The binder covers a patch of strands and adjoining loops on its target, a transposase. Histidines and isoleucines sit along the strands, and the loops present a phenylalanine among several lysines. All structures here are predictions, and every effect on binding is computed from them rather than measured.

Target sequence: MAKETKVIHVHLIFKKTSRFFGSISAIYSEFTAEEIGITEETLRHKGLSDGVSFATKKAIIQQGVLIRSVRK

Starting minibinder, 73 residues: GPPPLTPEQLDTLLFDLDVFKSMLGPKVELERDGDVRTIRFSARERPVIELIRKFGEIISDEYKSVRAFVIPQ

This is the structural model for those sequences.
Amino acid sequence: MAKETKVIHVHLIFKKTSRFFGSISAIYSEFTAEEIGITEETLRHKGLSDGVSFATKKAIIQQGVLIRSVRK
Amino acid sequence: GPPPLTPEQLDTLLFDLDVFKSMLGPKVELERDGDVRTIRFSARERPVIELIRKFGEIISDEYKSVRAFVIPQ
Repeated sequence: MAKETKVIHVHLIFKKTSRFFGSISAIYSEFTAEEIGITEETLRHKGLSDGVSFATKKAIIQQGVLIRSVRK
Repeated sequence: GPPPLTPEQLDTLLFDLDVFKSMLGPKVELERDGDVRTIRFSARERPVIELIRKFGEIISDEYKSVRAFVIPQ
């Protein structure tokens, strides 16, 4: 059942806004492509992986791993 | 000369710089000389340098009283 959980940090430049999402689709449920500066389709083709960051004219986007306590 | 940053614009800039530093790890210095503020970024890794350059352009395009420089290590 438990899987490693990715997290995507989206920071909107000039907006004092940082949000953390579990998936690319979740980003576009909250923000428009215009607000982020990249479409969902293009973002999927960027090939985000852990530690990878890039910037648009509107945002800085980085993927990481959510670290949670482990029983055992 | 270009108008100086308002207090709200400065606060927003500082927030962006803190997040950028935290996310990507460059050294960031901010100076004031009269109405002009200068940001100096330094980093070693080429991918970080490219992101810093793009970020500096975005800031300078938005805030005409801010100048940004990249110092490769």

Two binder helices make most of the contact. The first lays D11, T12, F15, D16, V19, F20 and M23 across the target, from its K16 past H11 to I60 and Q62. The second sets L51 and K54 against the target stretch from S53 to T56, while F55, I58, E62 and the loop residue Y63 gather around target I13 and F14. Each design is compared with the parent sequence, meaning the best one so far.

The first design swaps D to M at position 16 and Y to I at position 63. Binder D16 hydrogen-bonds to target H11 and the F14 backbone and rests on I13, while Y63 leans on target F14. Predicted affinity falls sharply, and no reliable bound arrangement emerges. Methionine cannot reproduce those hydrogen bonds, though either swap could be responsible.

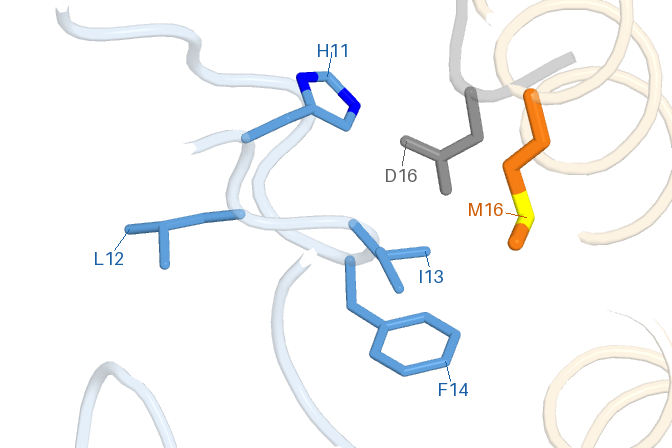
D to M at position 16, with the old side chain gray, the new one orange, and target H11, L12, I13 and F14 blue. Dashes in these pictures mark polar contacts in a single prediction; the text goes by what most predictions agree on, which may be fewer bonds.

Next comes L to R at position 14, a first-helix site with no consistent target contact. The swap is predicted to be beneficial and is carried forward. Arginine also stays off the target, but binder I59 now meets target F14. The effect is probably indirect, perhaps a small adjustment in how the helices sit.

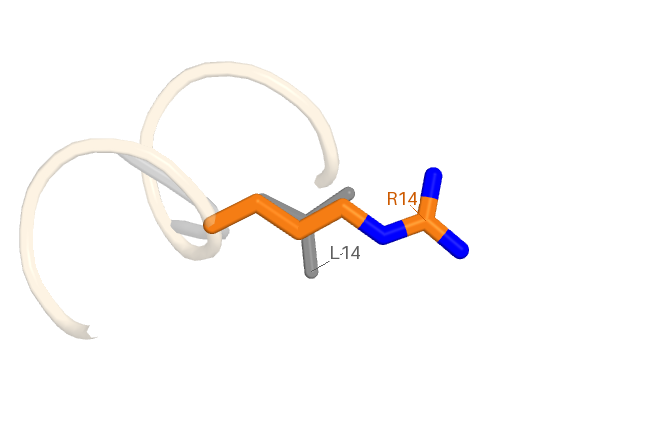
L to R at position 14, with no target residue close enough to draw.

Another design pairs F to V at position 15 with R to I at position 67. Binder F15 lies against target H11 and K16, whereas R67, on the third strand, has no regular partner there. The pair is predicted to be strongly deleterious, and the binder cannot be placed with confidence. Valine is short and a poor helix former, a plausible cause, but the swaps are not separated.

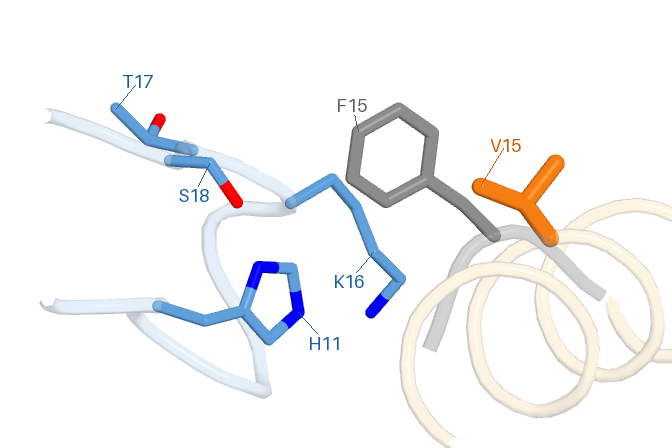
F to V at position 15, beside target H11, K16, T17 and S18.

On the second helix, E to R at position 50 reverses the charge of a residue with no lasting hold on the target. Predicted affinity falls a long way. Arginine makes no stable contact either, so the contacts do not explain the loss.

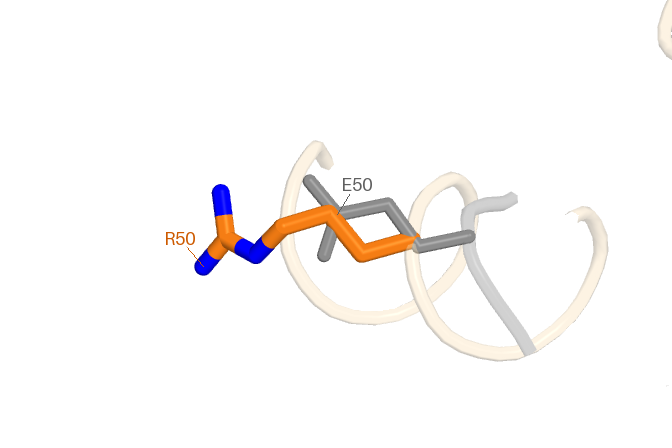
E to R at position 50, with no target residue in drawing range.

F to Q at position 15 comes with L to F at position 51, replacing the ring on target H11 and K16 and the leucine on target S53 and F54. Together they are predicted to be highly deleterious. The complex is uncertain; lost aromatic packing, crowding by the new ring, or both may be to blame.

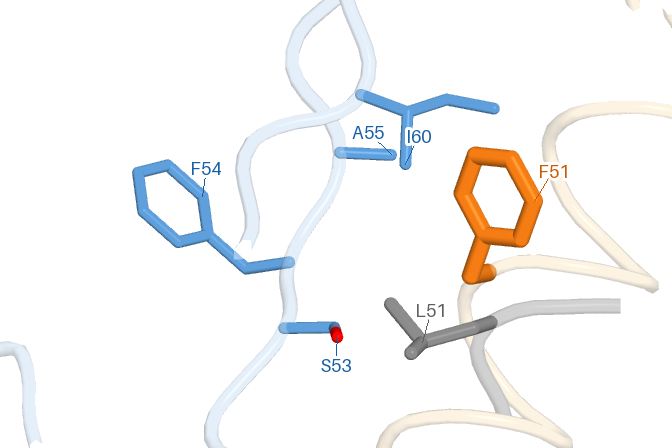
L to F at position 51, overlaid on the parent's pose near target S53, F54, A55 and I60.

Y to F at position 63 removes only a hydroxyl from the ring that touches target F14. Predicted affinity falls steeply, with no convincing pose. The hydroxyl may support the binder's loop, although the contacts reveal no specific role for it.

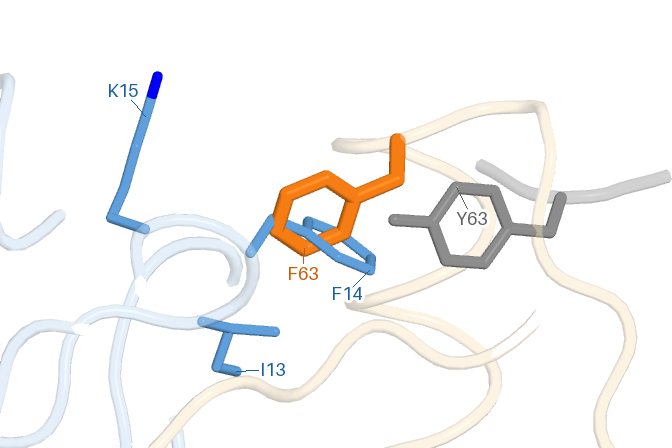
Y to F at position 63, overlaid on the parent's pose near target I13, F14 and K15.

T to I at position 12 changes a small polar residue resting against target F14 and K16. This is predicted to be severely deleterious, leaving the binder's placement unresolved. Isoleucine keeps the branching, so its extra bulk or missing hydroxyl is the likely problem.

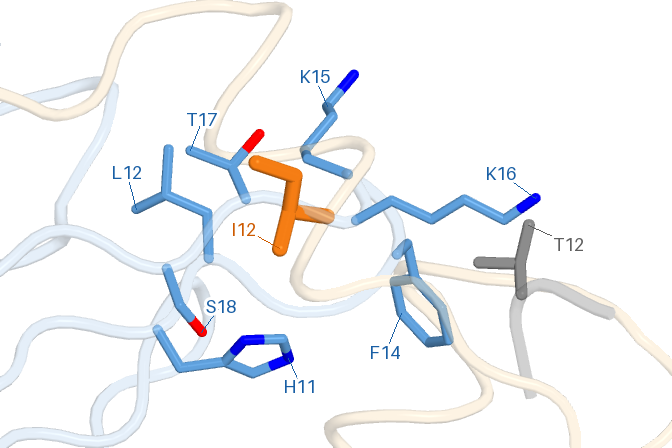
T to I at position 12, overlaid on the parent's pose among target residues including F14, K15 and K16.

T to Q at position 12 replaces the same threonine with a longer polar side chain. Again there is a large fall in predicted affinity. Glutamine touches target K16 but not F14, and binder I58 loses target K57. Polarity alone seems insufficient, and threonine's compact shape probably matters.

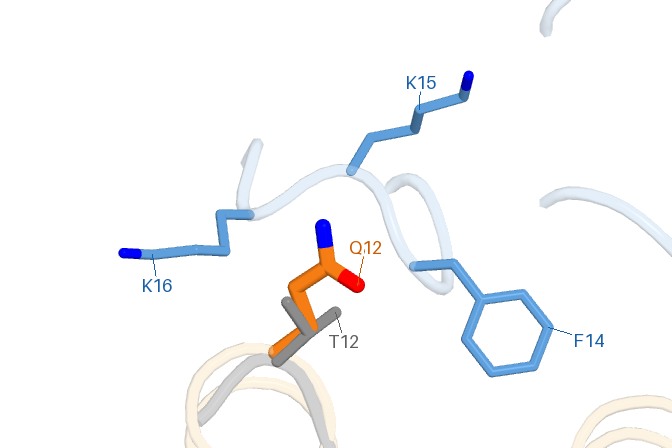
T to Q at position 12, beside target F14, K15 and K16.

With E to V at position 62, the second helix exchanges a residue that lies against target F14. The swap is predicted to be strongly deleterious, and no dependable complex results. Valine may be too short to reach the ring, or may unsettle the helix.

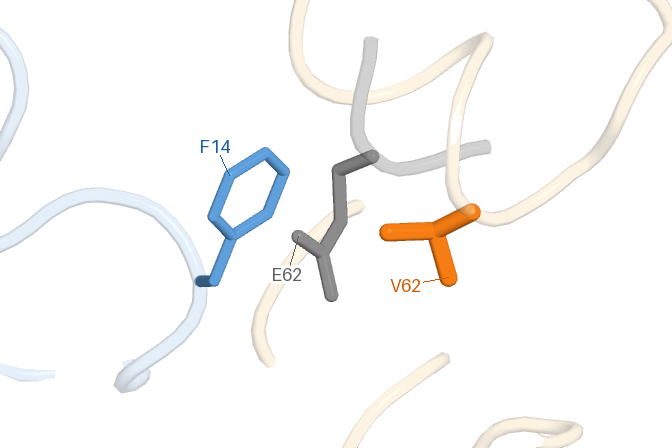
E to V at position 62, overlaid on the parent's pose beside target F14.

V to G at position 36 alters a binder loop residue with no persistent target contact. Predicted affinity rises, and G36 joins R14 in the parent sequence. Glycine adds no contact, and binder I59 leaves target F14, so that touch appears dispensable. Glycine may ease the loop's backbone, but the interface offers no explanation.

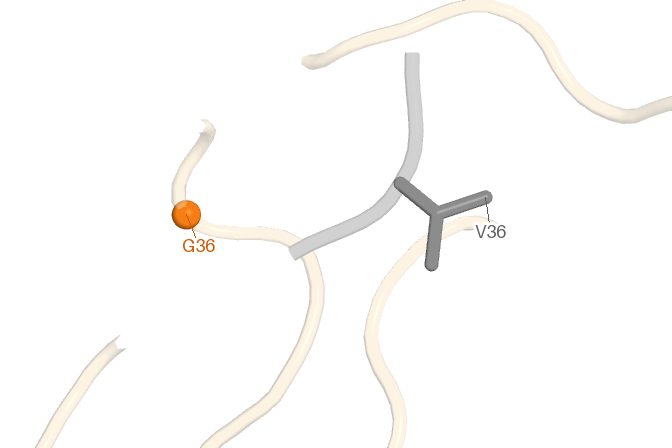
V to G at position 36, with the old binder overlaid on the new pose and no target residue near enough to draw.

On the first helix, L to Q at position 24 replaces a leucine that only grazes target S53. Predicted affinity falls markedly, and the bound pose is in doubt. So faint a contact hardly accounts for this; the leucine may help the binder's own packing.

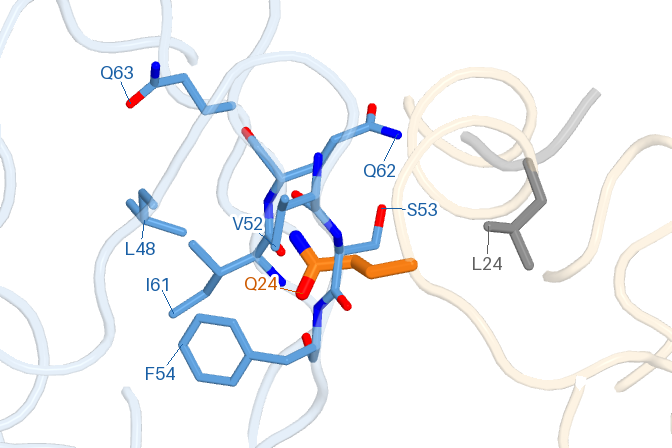
L to Q at position 24, overlaid on the parent's pose near target residues including S53, F54 and Q62.

E to K at position 62 reverses the charge of the glutamate on target F14. The change is predicted to be neutral and is not kept. Lysine lies against the same ring, suggesting that a long side chain matters more here than the sign of its charge.

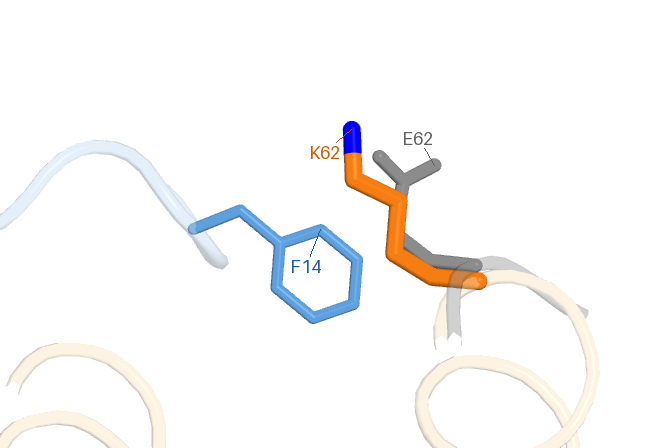
E to K at position 62, beside target F14.

The next design combines D to E at position 11 with M to S at position 23. Binder D11 touches target K16 and forms a salt bridge with it; M23 spreads over target H9, I60 and Q62, with a backbone hydrogen bond to Q62. The combination is predicted to be very deleterious. E11 retains just the salt bridge, while S23 trades methionine's contacts for a backbone hydrogen bond to target S53. Binder L51 loses target S53 and F54, and binder I59 regains target F14. Lost methionine packing is a reasonable suspect, though neither swap is tested alone.

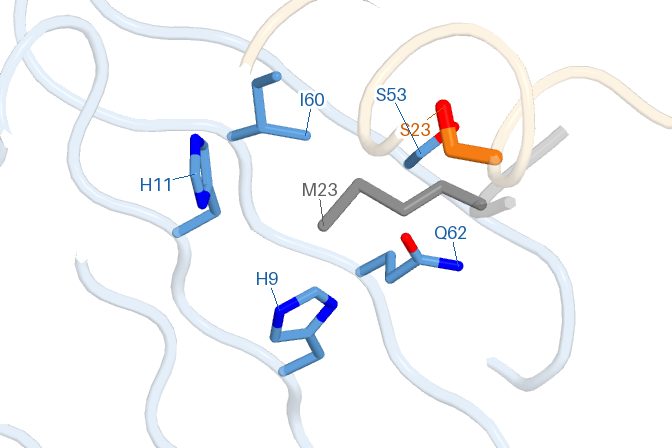
M to S at position 23, with target H9, H11, S53, I60 and Q62.

P to V at position 72 changes a third-strand residue that does not regularly meet the target. Predicted affinity is essentially unchanged, and the parent sequence keeps proline. Valine is equally uninvolved, which fits a site with little influence on the interface.

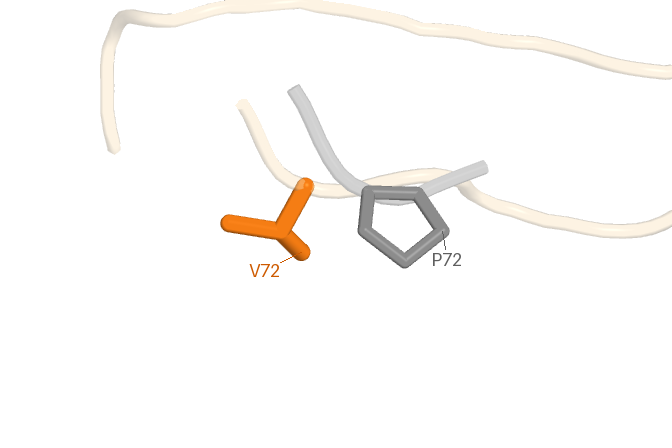
P to V at position 72, with no target residue close enough to show.

D to N at position 16 puts an amide in place of the carboxylate of the residue that hydrogen-bonds to target H11 and the F14 backbone. Predicted affinity falls heavily, with no trustworthy pose. Asparagine is nearly the same size, so the site probably needs the charge or both accepting oxygens, which methionine also lacks.

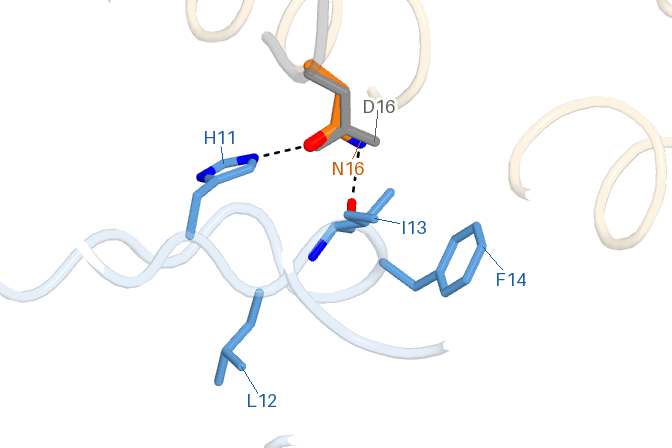
D to N at position 16, beside target H11, L12, I13 and F14.

L to Q at position 24 now appears with E to R at position 62, replacing the residues that brush target S53 and lean on target F14. The pair is predicted to be beneficial, and both are kept. Q24 hydrogen-bonds to target S53, which binder L51 no longer touches, and R62 lies against target F14. Arginine offers the length that position seems to prefer. Yet Q24 alone is predicted to be strongly deleterious in the same parent sequence, and R62 is never tried alone, so the gain can be assigned only to the pair.

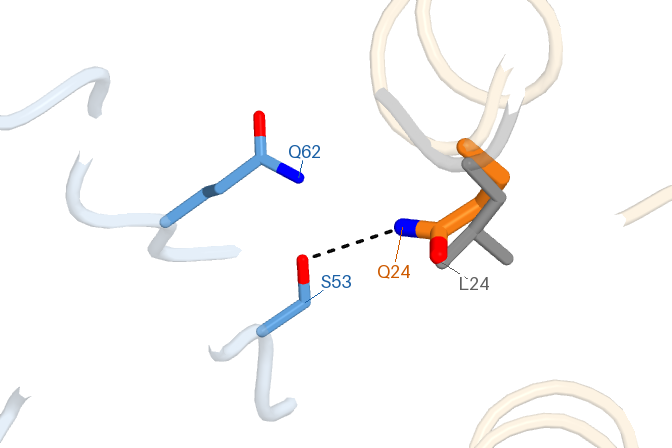
L to Q at position 24, beside target S53 and Q62.

This is the best design overall, with predicted affinity far above the start and a confidently modelled interface. It carries L to R at position 14, L to Q at position 24, V to G at position 36 and E to R at position 62.

Final sequence: GPPPLTPEQLDTLRFDLDVFKSMQGPKVELERDGDGRTIRFSARERPVIELIRKFGEIISDRYKSVRAFVIPQ

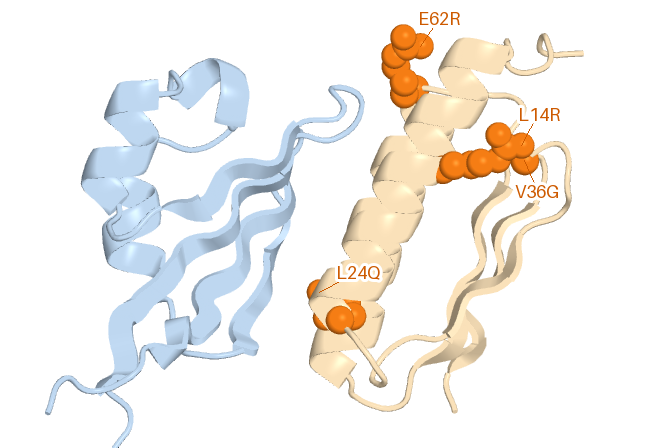
The final complex, with the target pale blue, the binder pale orange and side chains that differ from the start as orange spheres.

For this target, the predictions favor a first helix with aspartate at position 16 to hydrogen-bond to target H11 and the F14 backbone, and compact threonine at 12 against target F14 and K16. They also favor keeping D11 by target K16, aromatic F15 over target H11, and long, nonpolar M23 across target H9, I60 and Q62, though that evidence comes from paired swaps. Around target F14 they prefer tyrosine at 63 and a long side chain of either charge at 62, with glutamine at 24 favored only alongside R62. Binder V19, F20, L51, F55 and I58 supply further hydrophobic contact, but none is tested singly.

The predictions argue against valine at 62, larger residues at 12, and even conservative replacements at 16 and 63. Positions without direct contact count too: arginine at 14 and glycine at 36 are favored, while arginine at 50 is one to avoid.